# Editing a minibinder against a Caenorhabditis angaria DB domain protein

The surface this binder covers is almost entirely helical. One stretch presents an isoleucine and two phenylalanines, another mixes threonines and a histidine with leucine and phenylalanine, and several charged side chains complete the site. It belongs to a *Caenorhabditis angaria* protein containing a DB domain, a domain of unknown function.

Target sequence: MKSQTLFTLLAFVVFSAQETTLPPIVRNASWECGADDISKSFSEFEIHSSCPELRDEINSCCLNHDKCYDDKKGQEYCDDIFCNCMDVRTRPSKECHKTASPTFCHAVRLFGHSAYEQGK

The binder is a 92-residue miniprotein that meets this surface with two helices.

Starting binder sequence: PPNSPALRELRRLQAEAYRFYKEILLPILDEGAAILEEIRRIKAESGGSEEGQRRIRELEEQLDEKKAQYNYQYDELKRIIREIRRLEAELQ

Predicted structure:
Amino acid sequence: MKSQTLFTLLAFVVFSAQETTLPPIVRNASWECGADDISKSFSEFEIHSSCPELRDEINSCCLNHDKCYDDKKGQEYCDDIFCNCMDVRTRPSKECHKTASPTFCHAVRLFGHSAYEQGK
Amino acid sequence: PPNSPALRELRRLQAEAYRFYKEILLPILDEGAAILEEIRRIKAESGGSEEGQRRIRELEEQLDEKKAQYNYQYDELKRIIREIRRLEAELQ
């Protein structure tokens, strides 16, 4: 009787920990936030202007989003993970949390479909 | 050479491109996102009703118009960027 209750609790703890995991931070990788070289330049400039200390944290969200699309995990799922990553990772900067985070999130939700469907 | 007329023009074009992005593109993106959020809300709360479905179709048309506005303006920004790149190449 008691051992079944313990197994149920362990399964719940593992499930909850898995849902809160963010992608690892990759330091000094090339900037990947954007659909083309022009949008990448503007997004990189926006971060440099507002919260340069968060560059690698933010870029790691974009790297993971690209991999999520490439792995065909579902566009809405990938976008939800990305938007959560942006929300959490920009909290140390009030300016980036209010502006860049929702901007990047809105961009993938509105315009990500063609990139997802191409399956690069 | 620092402060050359060509370098000043390059800096002016870069500032113009950034202002275009912030003042023209971002407001359209934010308006489109607001429409998308309303569609998601209606689907969650009344997407099974005929009135909810009619509202969704109306908002989807407005969303397509905002996406087209954004894409048109993005093409205009590309023209500014191509000028910047040509000037950068000539300044070498």

Each step edits the parent, meaning the best design so far, and is judged against it. All structures and binding outcomes here come from prediction; none is measured.

## Step 1: A17I

Binder Ala17, in helix 1, only grazes target Phe42. A17I yields a binder predicted to grip the target less firmly than the parent. The isoleucine reaches target Phe42 and Phe45, but the binder shifts, losing contacts with target Leu110 and Asp36. The added bulk probably cannot fit without displacing the helices.

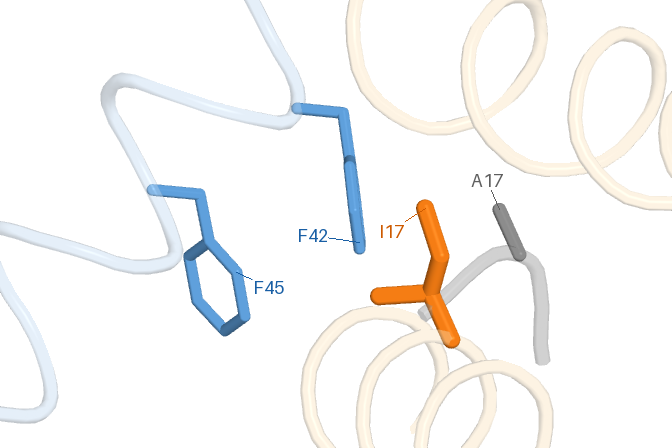
A17I beside target Phe42 and Phe45, with the old side chain gray, the new one orange and target residues blue. In every panel, a dashed line is a polar contact in that particular model; a bond that most other predictions lack is treated as absent in the text.

## Step 2: R40W and L77Y

Binder Arg40, in helix 1, forms a salt bridge with target Glu76 but lies near the like-charged target Arg109. Binder Leu77, in helix 2, rests against target Phe42. Together, R40W and L77Y severely impair predicted binding. No reliable arrangement of the complex emerges, so contacts cannot show which aromatic is responsible.

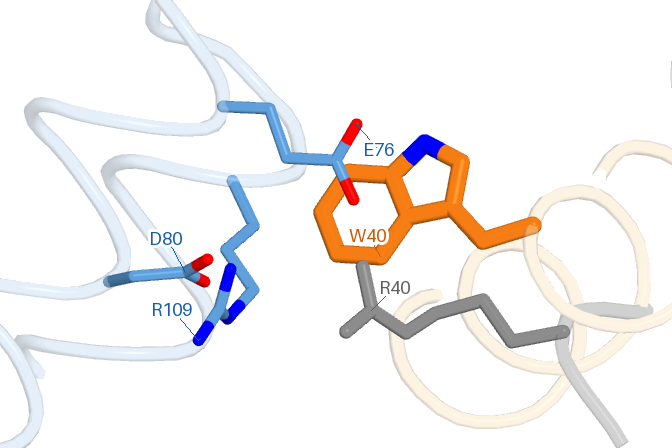
R40W with target Glu76, Asp80 and Arg109.

## Step 3: L29Y and Y74F

Binder Leu29, in helix 1, lies against target Thr103, His106 and Leu110. Binder Tyr74, in helix 2, hydrogen-bonds to target Asp36 and the backbone of target Ser39. With L29Y and Y74F, the binder is expected to bind far less strongly. Its placement becomes uncertain. Crowding at 29 or the missing hydroxyl at 74 could contribute.

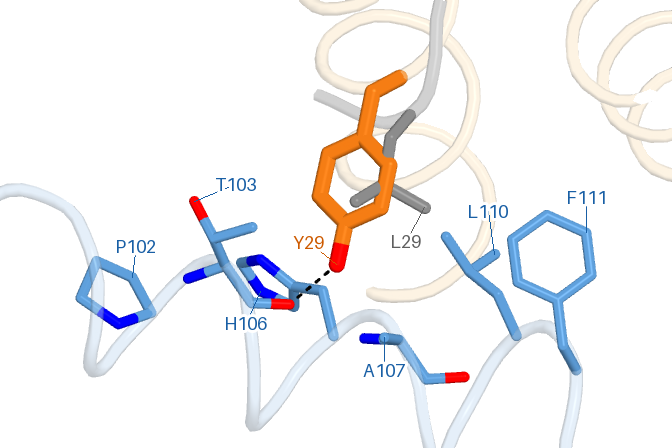
L29Y among target Pro102, Thr103, His106, Ala107, Leu110 and Phe111.

## Step 4: R40H and K67M

Binder Arg40 pairs with target Glu76. Binder Lys67, in helix 2, lies across target Leu110 and Phe111 and hydrogen-bonds to that leucine's backbone. R40H with K67M makes for a much worse binder in the prediction. There is no dependable structure to inspect, but methionine cannot donate lysine's hydrogen bond, which may matter.

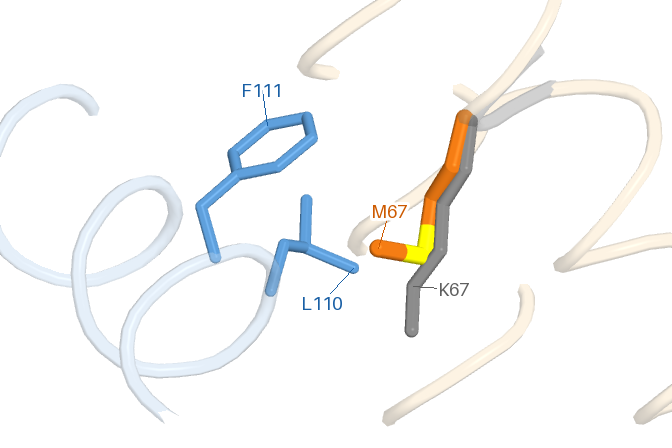
K67M beside target Leu110 and Phe111.

## Step 5: A33V and R40A

Binder Ala33, in helix 1, touches target His106, and binder Arg40 bridges to target Glu76. A33V and R40A yield a weaker computed grip than the parent's. Valine keeps the histidine contact, alanine has no lasting partner, and binder Tyr74 loses its bond to target Asp36. The branched valine may nudge the binder out of position.

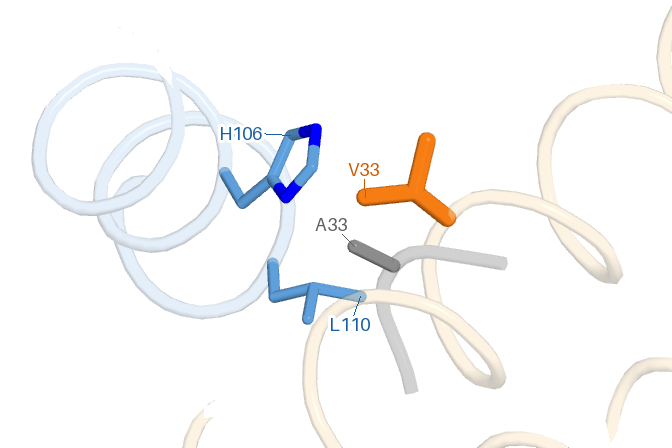
A33V with target His106 and Leu110.

## Step 6: R40Y and Y70W

Here the salt-bridging binder Arg40 changes along with binder Tyr70, which leans on target Phe111 from helix 2. R40Y and Y70W impair modelled binding. Tryptophan still meets target Phe111, while the new tyrosine only brushes target Arg109. The larger ring at 70 seems to add nothing, though neither edit is isolated.

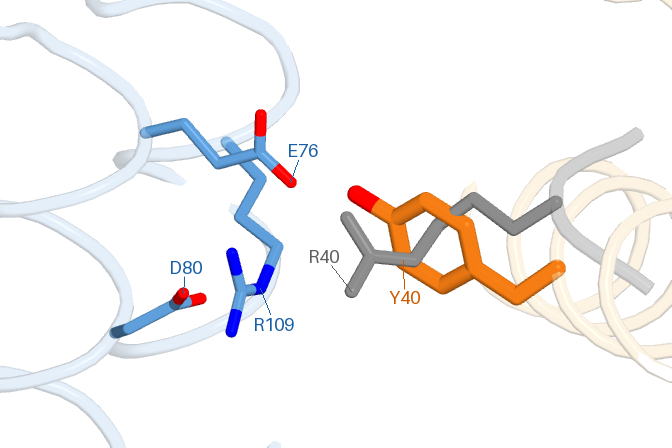
R40Y near target Glu76, Asp80 and Arg109.

## Step 7: R40I and L77R

Binder Arg40 and Leu77 contact target Glu76 and Phe42, respectively. Edited by R40I and L77R, the binder is predicted to bind less strongly. Neither new residue holds a contact, although binder Phe20 and Tyr21 gain some. A charged side chain is probably a poor replacement for leucine against a nonpolar ring.

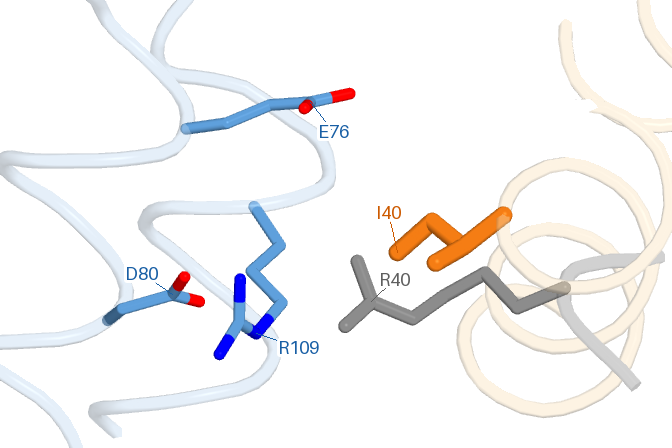
R40I with target Glu76, Asp80 and Arg109.

## Step 8: R40E

R40E reverses the charge of binder Arg40, which sits near both target Glu76 and target Arg109. It makes for an essentially unchanged binder in the prediction. Glutamate finds no stable partner, so the salt bridge appears dispensable, perhaps because repulsion from target Arg109 offsets it. Losing that bridge is therefore unlikely, alone, to explain the earlier double edits. The parent stays the same.

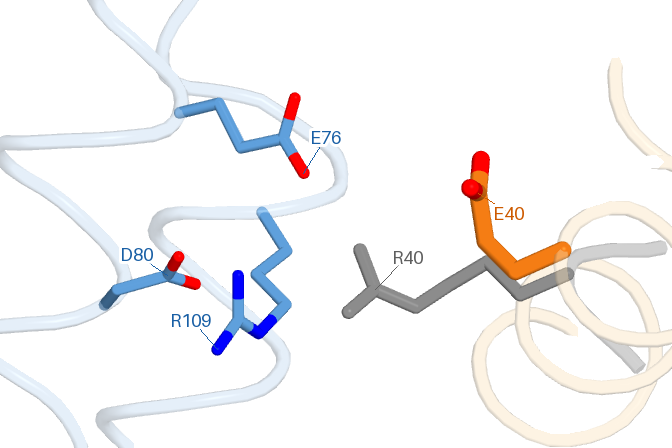
R40E beside target Glu76, Asp80 and Arg109.

## Step 9: A33Q

Binder Ala33 sets its methyl group against target His106. A33Q yields a binder expected to hold the target less firmly. Glutamine retains that contact, but binder Tyr18 trades target Phe45 for a hydrogen bond to target Glu95, and binder Tyr74 releases target Asp36. The resemblance to step 5 suggests that bulk at 33 disturbs distant contacts.

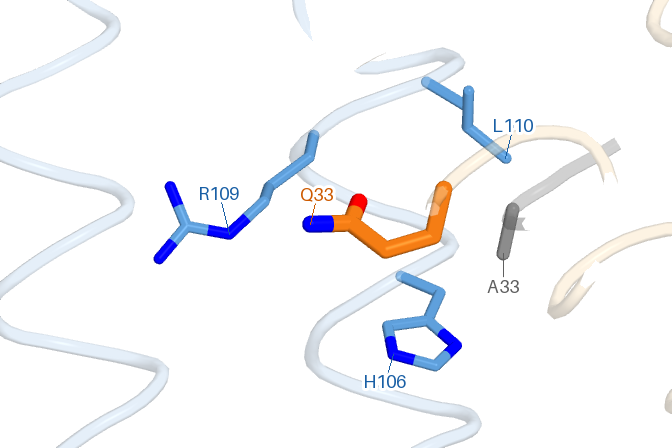
A33Q with target His106, Arg109 and Leu110.

## Step 10: A17V and N71S

Binder Ala17 grazes target Phe42, and binder Asn71, in helix 2, grazes target Phe111. Introducing A17V and N71S impairs predicted binding. Valine presses on target Phe42 and serine remains marginal, while binder Tyr74 loses its hydrogen bonds to the target. As with isoleucine, a branched residue at 17 may gain local contact at a cost elsewhere.

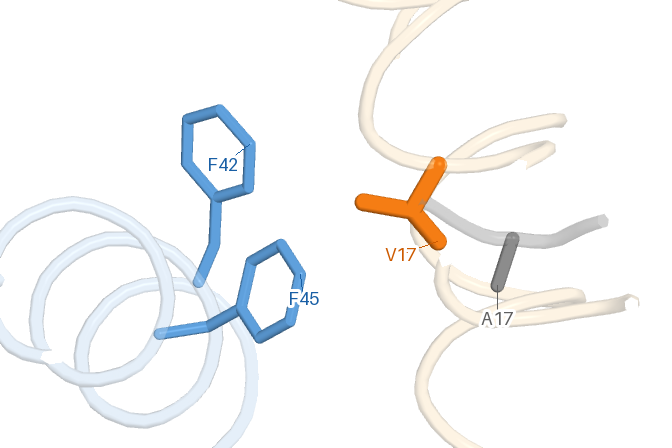
A17V beside target Phe42 and Phe45.

## Step 11: D30N and E65A

Binder Asp30, in helix 1, scarcely reaches target His106, and binder Glu65, in helix 2, has no regular target partner. With D30N and E65A, the binder is predicted to bind more strongly. Asparagine hydrogen-bonds to target His106, while alanine stays off the interface. An amide can both donate and accept hydrogen bonds, which may suit histidine, although removing negative charge could also help. Both edits enter the parent.

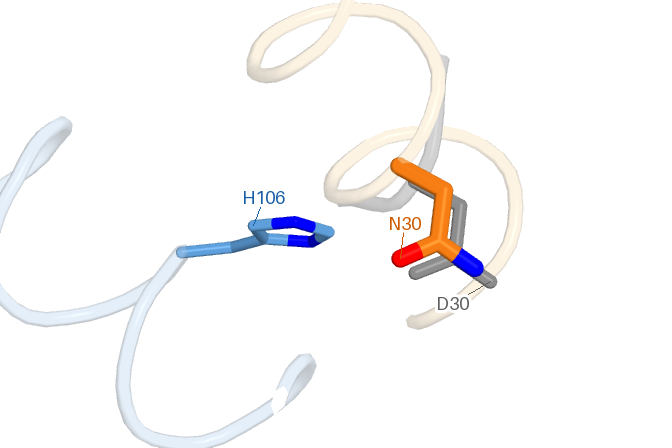
D30N next to target His106.

## Step 12: Y18L and L77F

Binder Tyr18, in helix 1, contacts target Phe45, and binder Leu77 contacts target Phe42. Y18L with L77F makes for a better predicted binder. The new leucine touches both target rings, and the new phenylalanine meets target Phe42. A closer hydrophobic fit is the likely reason, though the credit cannot be divided. Both edits are carried forward.

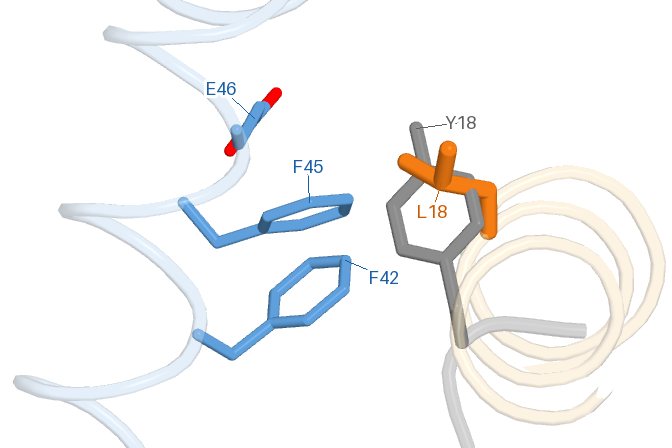
Y18L with target Phe42, Phe45 and Glu46.

## Step 13: Y21A and L29Y

In this parent's helix 1, Tyr21 touches target Phe42, Glu46 and Thr103, hydrogen-bonding to the glutamate. Binder Leu29 touches target Thr103, His106, Leu110 and Phe111. Y21A and L29Y yield a looser modelled grip. Alanine loses its hold on the target. The new tyrosine hydrogen-bonds to the backbone of target Thr103 and Ala107, but binder Gln14, Ala17 and Leu26 lose contacts, suggesting that the helix sits differently.

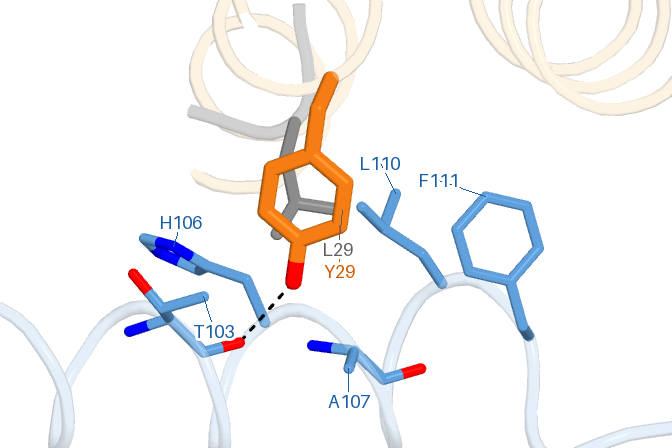
L29Y among target Thr103, His106, Ala107, Leu110 and Phe111.

## Step 14: L29Y

Binder Leu29, nestled against those same target residues, now changes alone. L29Y greatly impairs predicted binding. Tyrosine again makes its backbone bonds, while binder Gln14 and Ala17 leave target Phe45 and Phe42, and binder Tyr21 loses its bond to target Glu46. The large ring probably levers that end of helix 1 away. Alanine at 21 may have eased the strain in step 13.

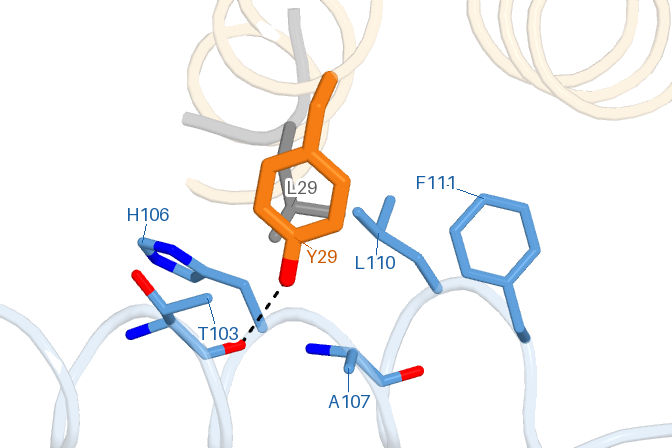
L29Y with target Thr103, His106, Ala107, Leu110 and Phe111.

## Step 15: R40S and L63N

Binder Arg40 now bridges to target Glu76 and Asp80, while binder Leu63, in helix 2, skims target Leu110. With R40S and L63N, the binder is expected to bind much less strongly. Serine has no lasting contact and asparagine remains marginal, but binder Lys67 loses its backbone bond to target Leu110. A polar residue at 63 may unsettle the packing that positions the lysine.

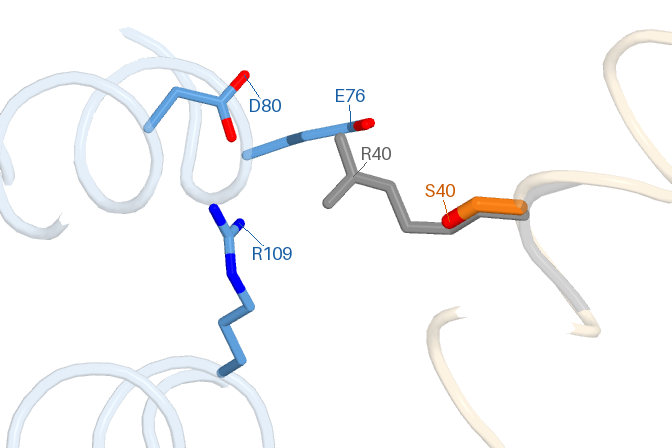
R40S near target Glu76, Asp80 and Arg109.

## Step 16: K67Q and Y74K

Binder Lys67 contacts target Leu110 and Phe111, including the leucine's backbone, and binder Tyr74 hydrogen-bonds to target Asp36. K67Q with Y74K makes for a far worse computed binder. The complex cannot be modelled with confidence, leaving the cause open, though steps 4 and 15 also hint that the lysine matters.

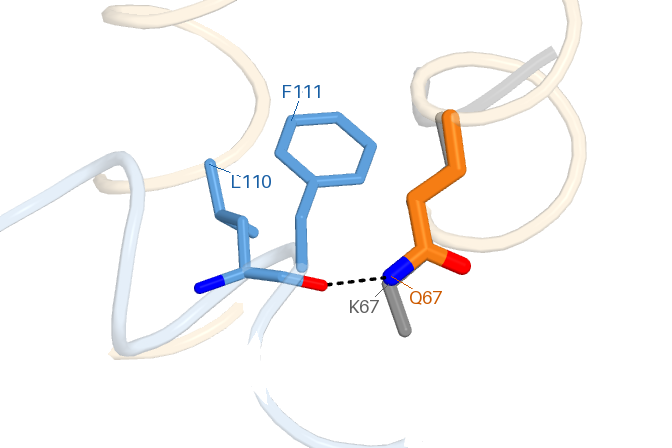
K67Q beside target Leu110 and Phe111.

## Step 17: L29Y and A33P

Binder Leu29 and Ala33 both touch target His106, with the leucine also covering its neighbors. L29Y and A33P yield a binder predicted to grip far less firmly. No trustworthy placement is found. L29Y is already costly alone, and proline, which lacks a backbone amide hydrogen, probably disrupts helix 1 as well.

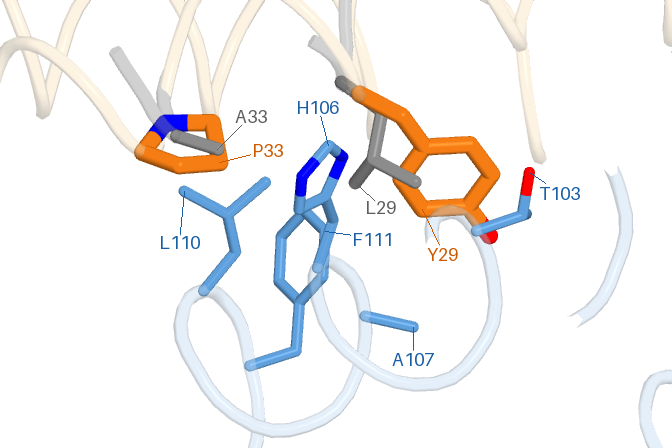
L29Y and A33P with target Thr103, His106, Ala107, Leu110 and Phe111.

## Step 18: Y21H

Binder Tyr21 lies against target Phe42, Glu46 and Thr103 and hydrogen-bonds to the glutamate. Y21H improves predicted binding. Histidine still touches target Phe42 and Thr103, now hydrogen-bonding to the threonine. Binder Lys22 gains a salt bridge with target Glu95, and binder Leu26 reaches target Thr99 and Pro102, although binder Leu29 leaves target Leu110 and Phe111. The smaller polar ring may let the helix settle while keeping contacts that alanine cannot. This design becomes the parent.

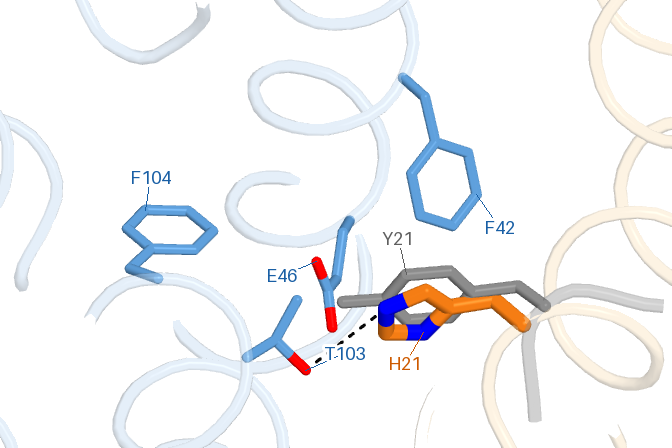
Y21H among target Phe42, Glu46, Thr103 and Phe104.

## Step 19: A33S and R85N

Binder Ala33 touches target His106, while binder Arg85, in helix 2, skims target Asp37, Ile38 and Ser41. With A33S and R85N, the binder is expected to bind about as strongly as the parent. Serine hydrogen-bonds to target His106 and asparagine to target Ser41, but binder Lys22 loses its salt bridge. Gains and losses may cancel, and neither edit is kept.

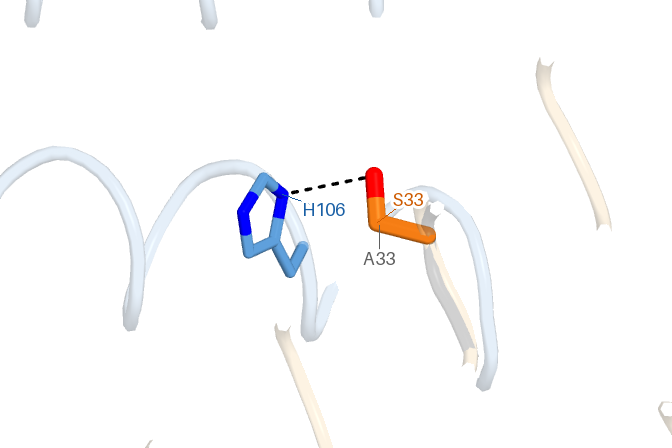
A33S next to target His106.

## The resulting design

The best design carries Y18L, Y21H, D30N, E65A and L77F. It is predicted to bind far better than the starting binder, with a confidently modelled interface.

Final binder sequence: PPNSPALRELRRLQAEALRFHKEILLPILNEGAAILEEIRRIKAESGGSEEGQRRIRELEEQLDAKKAQYNYQYDEFKRIIREIRRLEAELQ

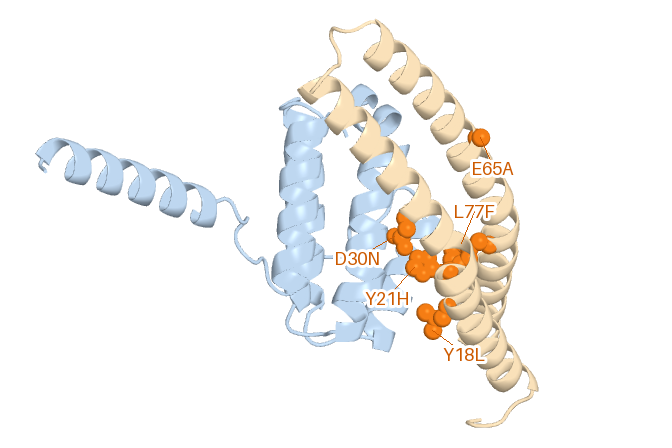
The whole final complex, with the target pale blue, the binder pale orange and side chains that differ from the start as orange spheres.

## What this target wants from a binder

The predictions favor hydrophobic cover for target Ile38, Phe42 and Phe45, supplied by binder Leu18, Phe77 and Ile81. Target Thr103 and His106 suit compact hydrogen-bonding partners, binder His21 and Asn30, with leucine at binder position 29. Target Leu110 and Phe111 are best met by binder Lys67, whose aliphatic stem and amine offer both packing and a backbone bond, with binder Tyr70 alongside. Of the retained edits, only Y21H is tested alone.

The predictions also favor small residues at binder positions 17 and 33, and they disfavor tyrosine at 29. Paired edits suggest avoiding proline at 33, asparagine at 63, arginine at 77 and replacement of binder Lys67 or Tyr74. The salt bridge from binder Arg40 appears optional, at least in the starting design. Throughout, a new contact tends to help predicted binding only when the rest of the interface stays well seated.